The target is an antitoxin Xre/MbcA/ParS-like toxin-binding domain-containing protein from Cytophagales, possibly just one domain of it.

Target sequence: MATISQPPAQGSSPASARRRVTQPAGPAKTAYQPQRATSFAIIEQAQKGVPTQQVDQLAELLGISFKEMAIVLQVAERTLHRFRSEGQLDQQTSERLLLLENLTAHGLLVFDGRAEALADWLRYPLRELKGQAPLQWLNTISGFSLVDDVLTRIEYGVYS

Starting minibinder: MIELLKKEKNKYEFKLKLNDREVEVNIYESEKRFFVFFPYKDKDGKPLRSVFMKFPRDTENIEEVLAKAIDQFKEEIQ

Structure prediction before any mutation:
Amino acid sequence: MATISQPPAQGSSPASARRRVTQPAGPAKTAYQPQRATSFAIIEQAQKGVPTQQVDQLAELLGISFKEMAIVLQVAERTLHRFRSEGQLDQQTSERLLLLENLTAHGLLVFDGRAEALADWLRYPLRELKGQAPLQWLNTISGFSLVDDVLTRIEYGVYS
Amino acid sequence: MIELLKKEKNKYEFKLKLNDREVEVNIYESEKRFFVFFPYKDKDGKPLRSVFMKFPRDTENIEEVLAKAIDQFKEEIQ
Repeated sequence: MATISQPPAQGSSPASARRRVTQPAGPAKTAYQPQRATSFAIIEQAQKGVPTQQVDQLAELLGISFKEMAIVLQVAERTLHRFRSEGQLDQQTSERLLLLENLTAHGLLVFDGRAEALADWLRYPLRELKGQAPLQWLNTISGFSLVDDVLTRIEYGVYS
Repeated sequence: MIELLKKEKNKYEFKLKLNDREVEVNIYESEKRFFVFFPYKDKDGKPLRSVFMKFPRDTENIEEVLAKAIDQFKEEIQ
């Protein structure tokens, strides 16, 4: 079996690890952290309308472009730009964003909080999804459930 | 042959050769486990699927994880 082993790095590995964990103690817990929600909560929030700022927060977390987000939300890019100037999404767009947020919260749980892993997974062709990436299925409402079912299989160790 | 291409923020990218094809493998590390992504493409380079695996972190290092993942991947494509 080929090996990727190198002799341990001389001297600095423990110090490097410590430096990476020394971010300032601050209000990191106030950063955007999507949460799982019940269907009742999603419906209520969508009826009120969701702040457009959450579109940008979720897109940044998932590493998806404005164009890709517009496809997921099923609106024209010009419509999404208008929502930014208005500050709030309409009901249908809000619901799709909340479904994506709910899916994201589940994905973060599955990937132990590693957003980069979730973001890469969203673009990774999967056999269970007919050889397409999860992101490609999120242009339909049924696609959210389909992708969420795959996350559940990964979560409970059925996948792989 | 196995070549480490990149390591950043608990993510490893490896290049390896399987059956005369070069395969790039992504591994993400958390406090609890490793997540391993093997892309699988046909002989024309079109994506067919990925082989996704999880391994416990507290009993294994990156070298051991990669070796197990390669063996499992080889078994699944035969």

All structures and effects on binding described here were computed with a model, not measured.

The first candidate combined S to Q at position 50, K to R at position 54 and Q to I at position 72. The binder's S50 had rested on target Y124 and hydrogen-bonded backbone to backbone with P125. K54 had bonded to the backbone of target I154, while Q72, on the helix, only grazed target S160. The candidate ranked better and became the working design. Q50 and R54 kept the old contacts, and I72 had no steady partner. The binder shifted, bringing its P47 onto target Y124 and drawing its I2 and F14 away from the target's N-terminus. The gain could not be assigned to any one mutation.

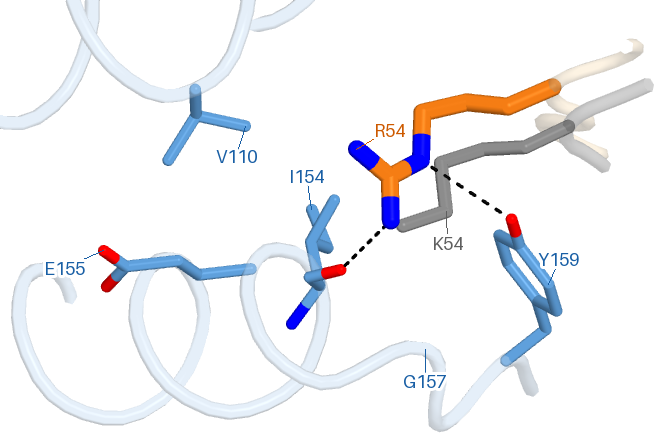
K to R at position 54 near target I154 and E155, with the old side chain gray, the new one orange and target residues blue. Here and below, any dashes link polar atoms that lie close in one sampled model; the description keeps to bonds found in a majority of the models.

Next came P to K at position 39, in the binder's fourth strand, where proline had leaned on target Y124. Predicted affinity was far higher, and the mutation was carried forward. K39 still lay against Y124 but also formed a salt bridge with target D120. Elsewhere, binder K11 paired with target E116, and binder N10 made a backbone hydrogen bond to R114. Positive charge probably suited this acidic stretch of target helix, and removing proline may also have helped the strand.

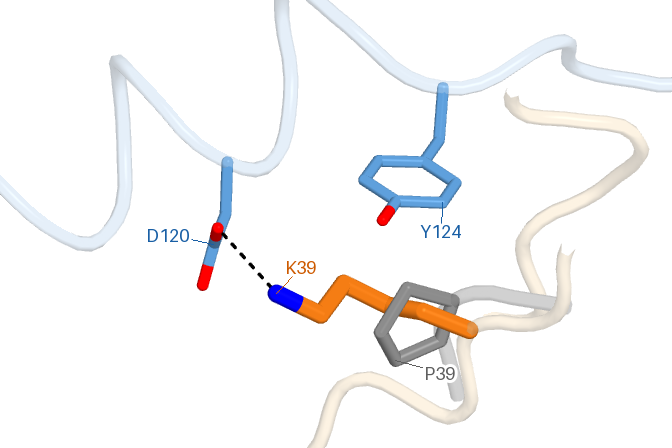
P to K at position 39 beside target D120 and Y124, with the old binder laid onto the new pose.

R to K at position 54 restored the original residue where arginine had bonded to the backbone of target I154. The ranking was essentially unchanged, so R54 stayed. Lysine made the same bond, suggesting that either long, basic side chain could serve.

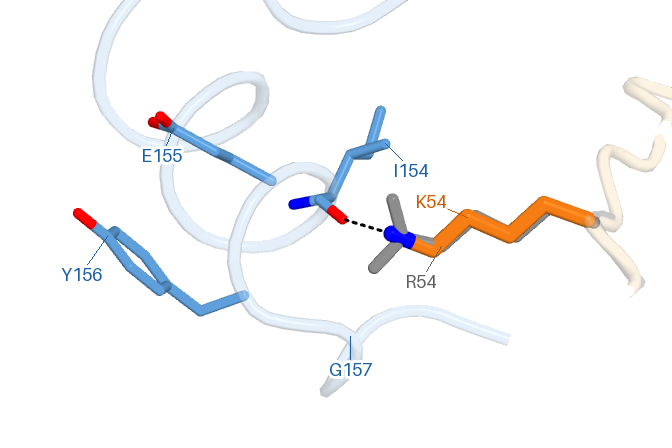
R to K at position 54, shown with target I154, E155, Y156 and G157.

F to P at position 35 replaced a ring in the fourth strand that had sat against target V110, F111 and D112. This candidate ranked far worse, and the model could not place it reliably on the target. Proline offers much less hydrophobic surface and lacks the backbone NH used in strand pairing, so both packing and fold may have suffered.

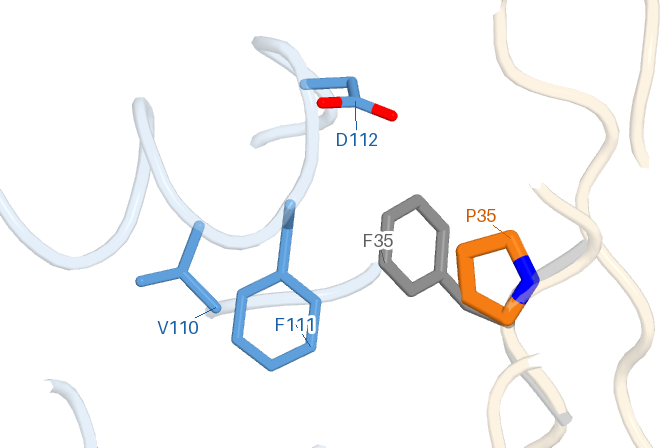
F to P at position 35 near target V110, F111 and D112, with the variant laid onto the earlier design's pose.

Two residues along, F to K at position 37 exchanged a ring that had nestled among target F111, A117, D120 and W121. Predicted affinity fell sharply. K37 formed a salt bridge with D120 but touched none of the other three, and the binder shifted, loosening its Y28 from the target helix. An extra charge pair apparently could not pay for leaving a hydrophobic patch uncovered.

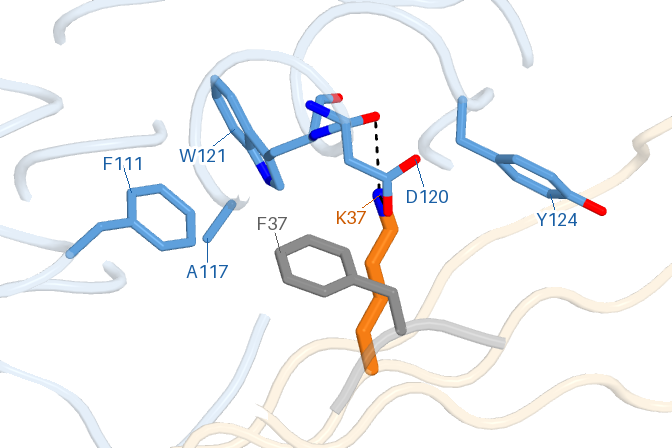
F to K at position 37 among target F111, A117, D120, W121 and Y124.

F to V at position 35 returned to the ring covering target V110, F111 and D112. The result ranked far below the working design, with no dependable binding pose. Valine is hydrophobic and comfortable in strands, so the likeliest loss it shared with proline was the size and flat face of phenylalanine.

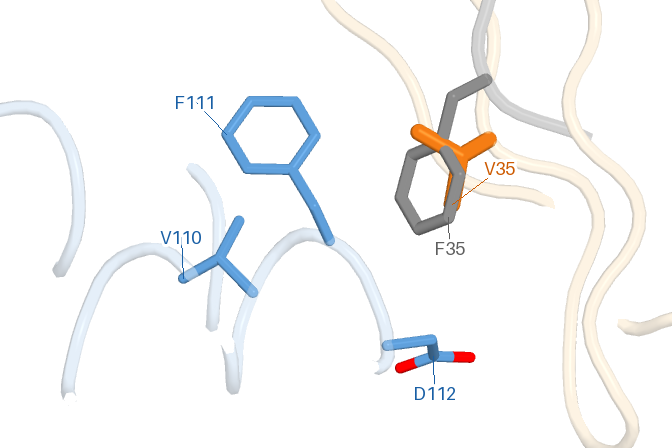
F to V at position 35, shown with target V110, F111 and D112.

In the third strand, E to D at position 29 shortened a residue that had made a backbone hydrogen bond to target R114. Predicted affinity hardly moved, and the mutation was not kept. D29 preserved that bond, and binder K32 came to touch target D112. A main-chain contact plausibly cared little about side-chain length.

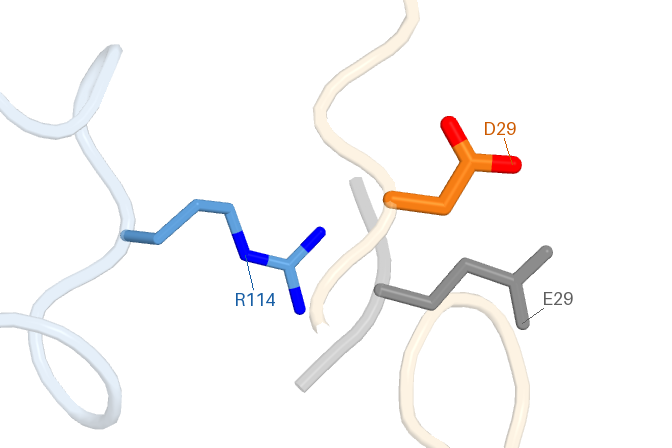
E to D at position 29 beside target R114.

R to H at position 49, in the fifth strand, altered a residue whose positive charge had sat close to that of target R127. The candidate ranked about level with the working design, which stood. H49 packed against R127 and hydrogen-bonded to it, but binder F37 and K39 lost their packing on target D120. Either these changes offset each other or the repulsion had cost little.

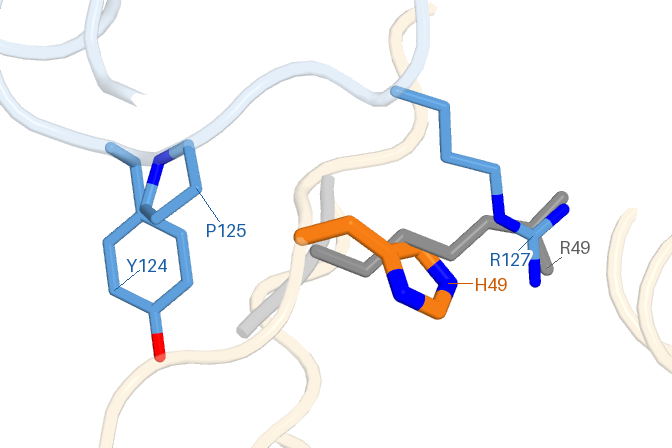
R to H at position 49 near target Y124, P125 and R127, with the old binder laid onto the new pose.

K to W at position 39 put a large ring in place of the lysine that had paired with target D120 and lain on Y124. This lowered predicted affinity. W39 touched both residues but could form no salt bridge, and the pairing of binder K11 with target E116 also disappeared. With lysine ahead of both proline and tryptophan, charge seemed to matter more here than bulk.

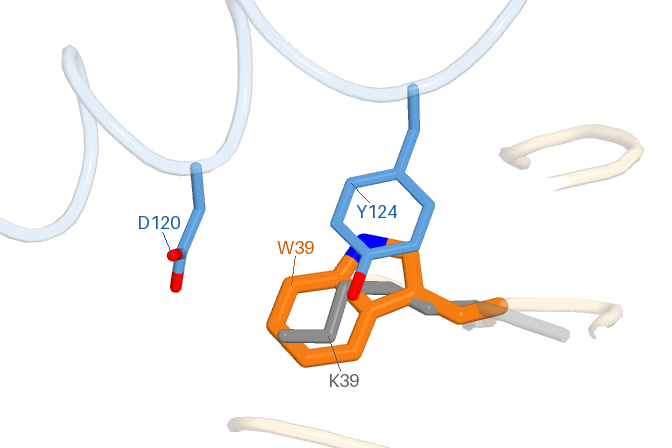
K to W at position 39 beside target D120 and Y124.

R to A at position 49 trimmed away the side chain that had approached target R127. There was no appreciable difference in rank, and R49 remained. The pose shifted, with A49 only brushing target Y124 and P125. Since arginine, histidine and alanine fared alike, this side chain probably contributed little.

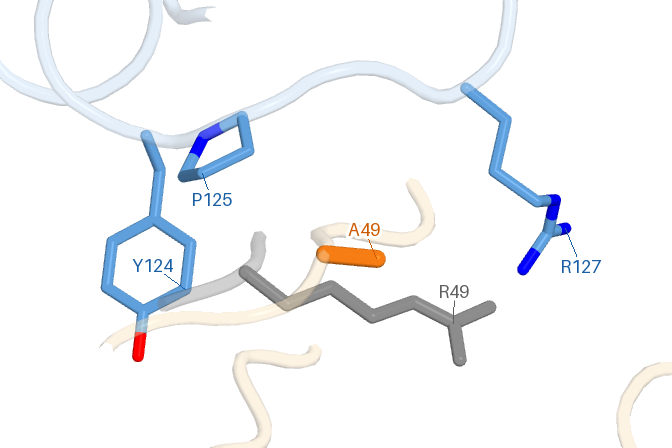
R to A at position 49, shown with target Y124, P125 and R127.

Another candidate joined K to W at position 9, S to K at position 30 and F to V at position 52. The loop residue K9 had had no steady partner, S30 had hydrogen-bonded to target D112, and F52, in the fifth strand, had covered target F111, I154 and Y159. Together the mutations ranked worse. In the shifted pose, W9 skimmed target R114, K30 touched D112 without the hydrogen bond, and V52 scarcely reached F111, W121 and I154. Thinner packing at 52 and the lost bond at 30 were both plausible causes, but could not be separated.

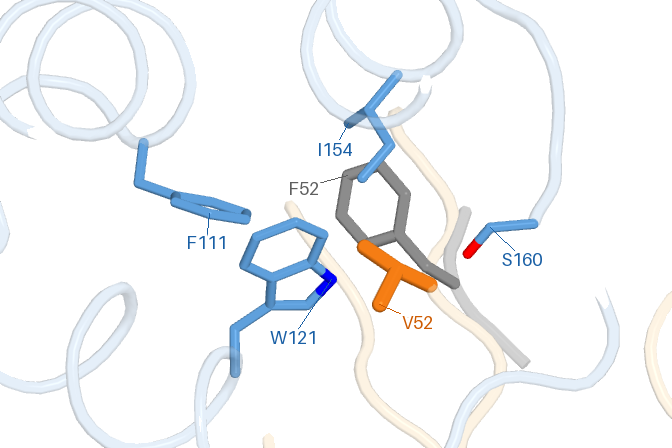
F to V at position 52 near target F111, W121 and I154, with the old binder laid onto the new pose.

P to Y at position 47 changed a loop residue that had rested on target Y124. Predicted affinity was much lower. Y47 found no lasting contact, binder L48 moved onto Y124, and binder K11 lost its salt bridge with target E116. Proline's rigidity may have held the loop in a shape that fitted the target.

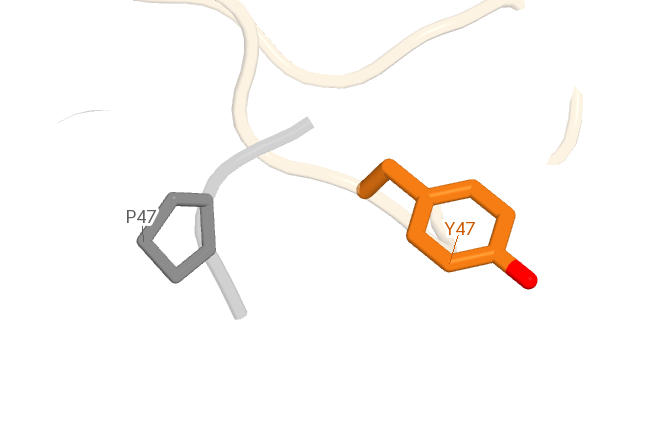
P to Y at position 47, with the old binder laid onto the new pose and no target residue close enough to draw.

E to I at position 29 revisited the residue whose backbone had bonded to target R114. This candidate ranked better and took over as the working design. I29 kept that bond and added no contact of its own. Elsewhere, binder P47 reached target P125 and binder R54 bonded to the backbone of E155, while two packing contacts were lost. Isoleucine favors strands and may have steadied this one, but the contacts did not explain the gain, as both additions had also appeared with H49 to no benefit.

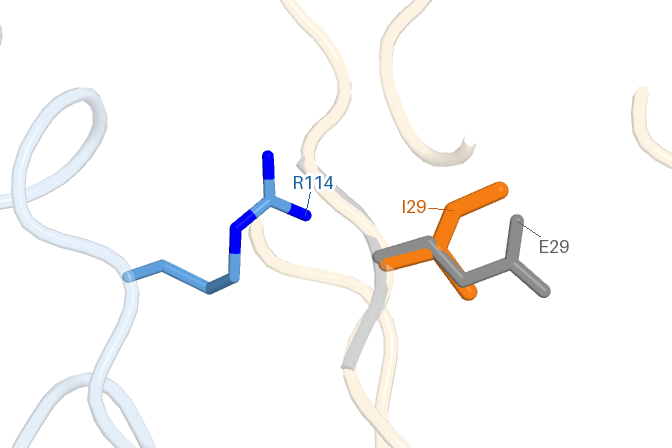
E to I at position 29 beside target R114, with the old binder laid onto the new pose.

E to N at position 3, F to M at position 35 and F to Y at position 37 were then made together. E3 had made no steady contact, F35 had lain on target F111 and D112, and F37 on F111, A117 and W121. The combination ranked far worse. N3 stayed clear of the target, and M35 kept the old partners. Y37 hydrogen-bonded to the backbone of target D120 and W121 but left F111 and A117, and the binder shifted, costing its N26 and Y28 contacts with D120. The added hydroxyl may have displaced the ring, though the other mutations could also have been responsible.

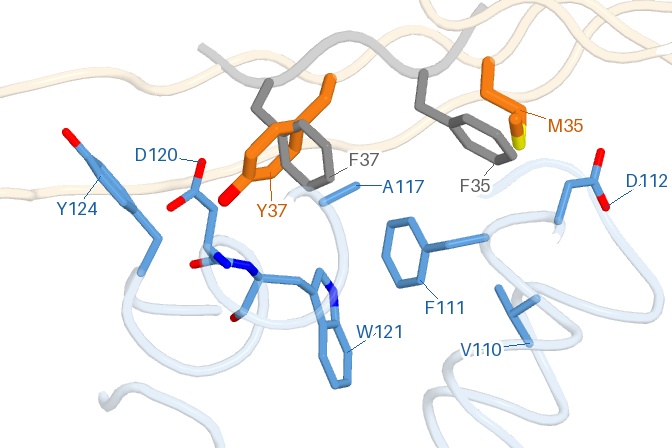
F to Y at position 37 and F to M at position 35, with target residues including F111, D112, D120 and W121.

S to H at position 30 enlarged a loop residue that had touched and hydrogen-bonded to target D112. Predicted affinity dropped a long way. H30 bonded to the backbone of D112 instead and pressed against both it and R114, while binder Y28 also met R114. Serine's small hydroxyl probably fitted this spot in a way the bulkier ring could not.

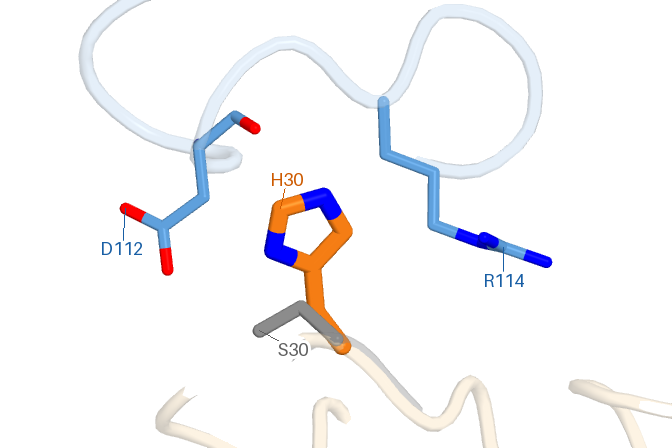
S to H at position 30 beside target D112 and R114, with the old binder laid onto the new pose.

A further candidate carried K to Y at position 15, F to M at position 37 and K to P at position 39. K15 had had no regular target contact, F37 had covered target F111, A117 and W121, and K39 had paired with D120 while lying on Y124. It ranked much worse than the working design. Y15 gained no partner and M37 kept the same neighbors, but P39 retained only Y124. As the pose shifted, binder P47 left target Y124 and binder Q50 left W121. Undoing the earlier gain at 39 probably contributed, although the effect of methionine was not isolated.

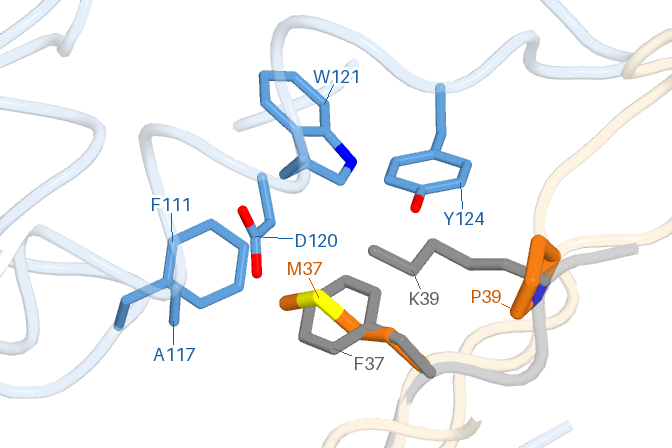
F to M at position 37 and K to P at position 39 near target F111, A117, D120, W121 and Y124, with the old binder laid onto the new pose.

The best design overall carried I29, K39, Q50, R54 and I72. It ranked far better than the starting binder, and its interface was predicted with confidence.

Final sequence: MIELLKKEKNKYEFKLKLNDREVEVNIYISEKRFFVFFKYKDKDGKPLRQVFMRFPRDTENIEEVLAKAIDIFKEEIQ

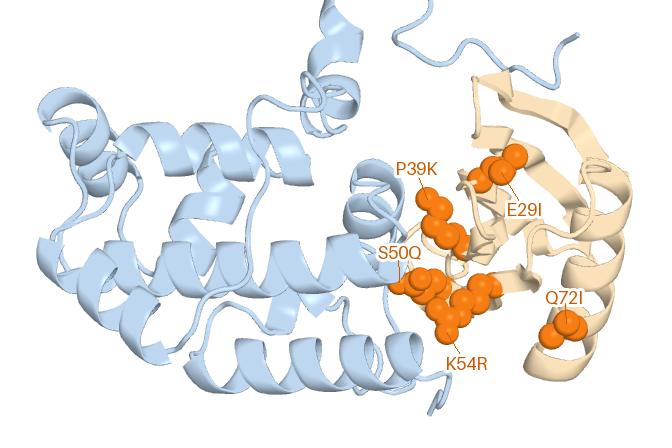
The whole final complex, with the target pale blue, the binder pale orange and side chains that differ from the start as orange spheres.

For this target, the predictions favored large hydrophobic rings over the surface around its F111, W121 and I154. Phenylalanine at binder positions 35 and 37 had the clearest support, with weaker evidence at 52. Beside that patch, they favored lysine at 39 to pair with target D120, a small serine at 30 to bond with D112, and proline at 47 against Y124. Binder K11, Y28, R33 and Q50 added contacts that were never tested singly. Isoleucine was preferred at 29 for unclear reasons, position 54 accepted arginine or lysine, and 49 tolerated every residue tried. The changes to avoid were shrinking the central rings or trading them for charge, adding bulk at 30, replacing the loop proline and giving up the positive charge at 39.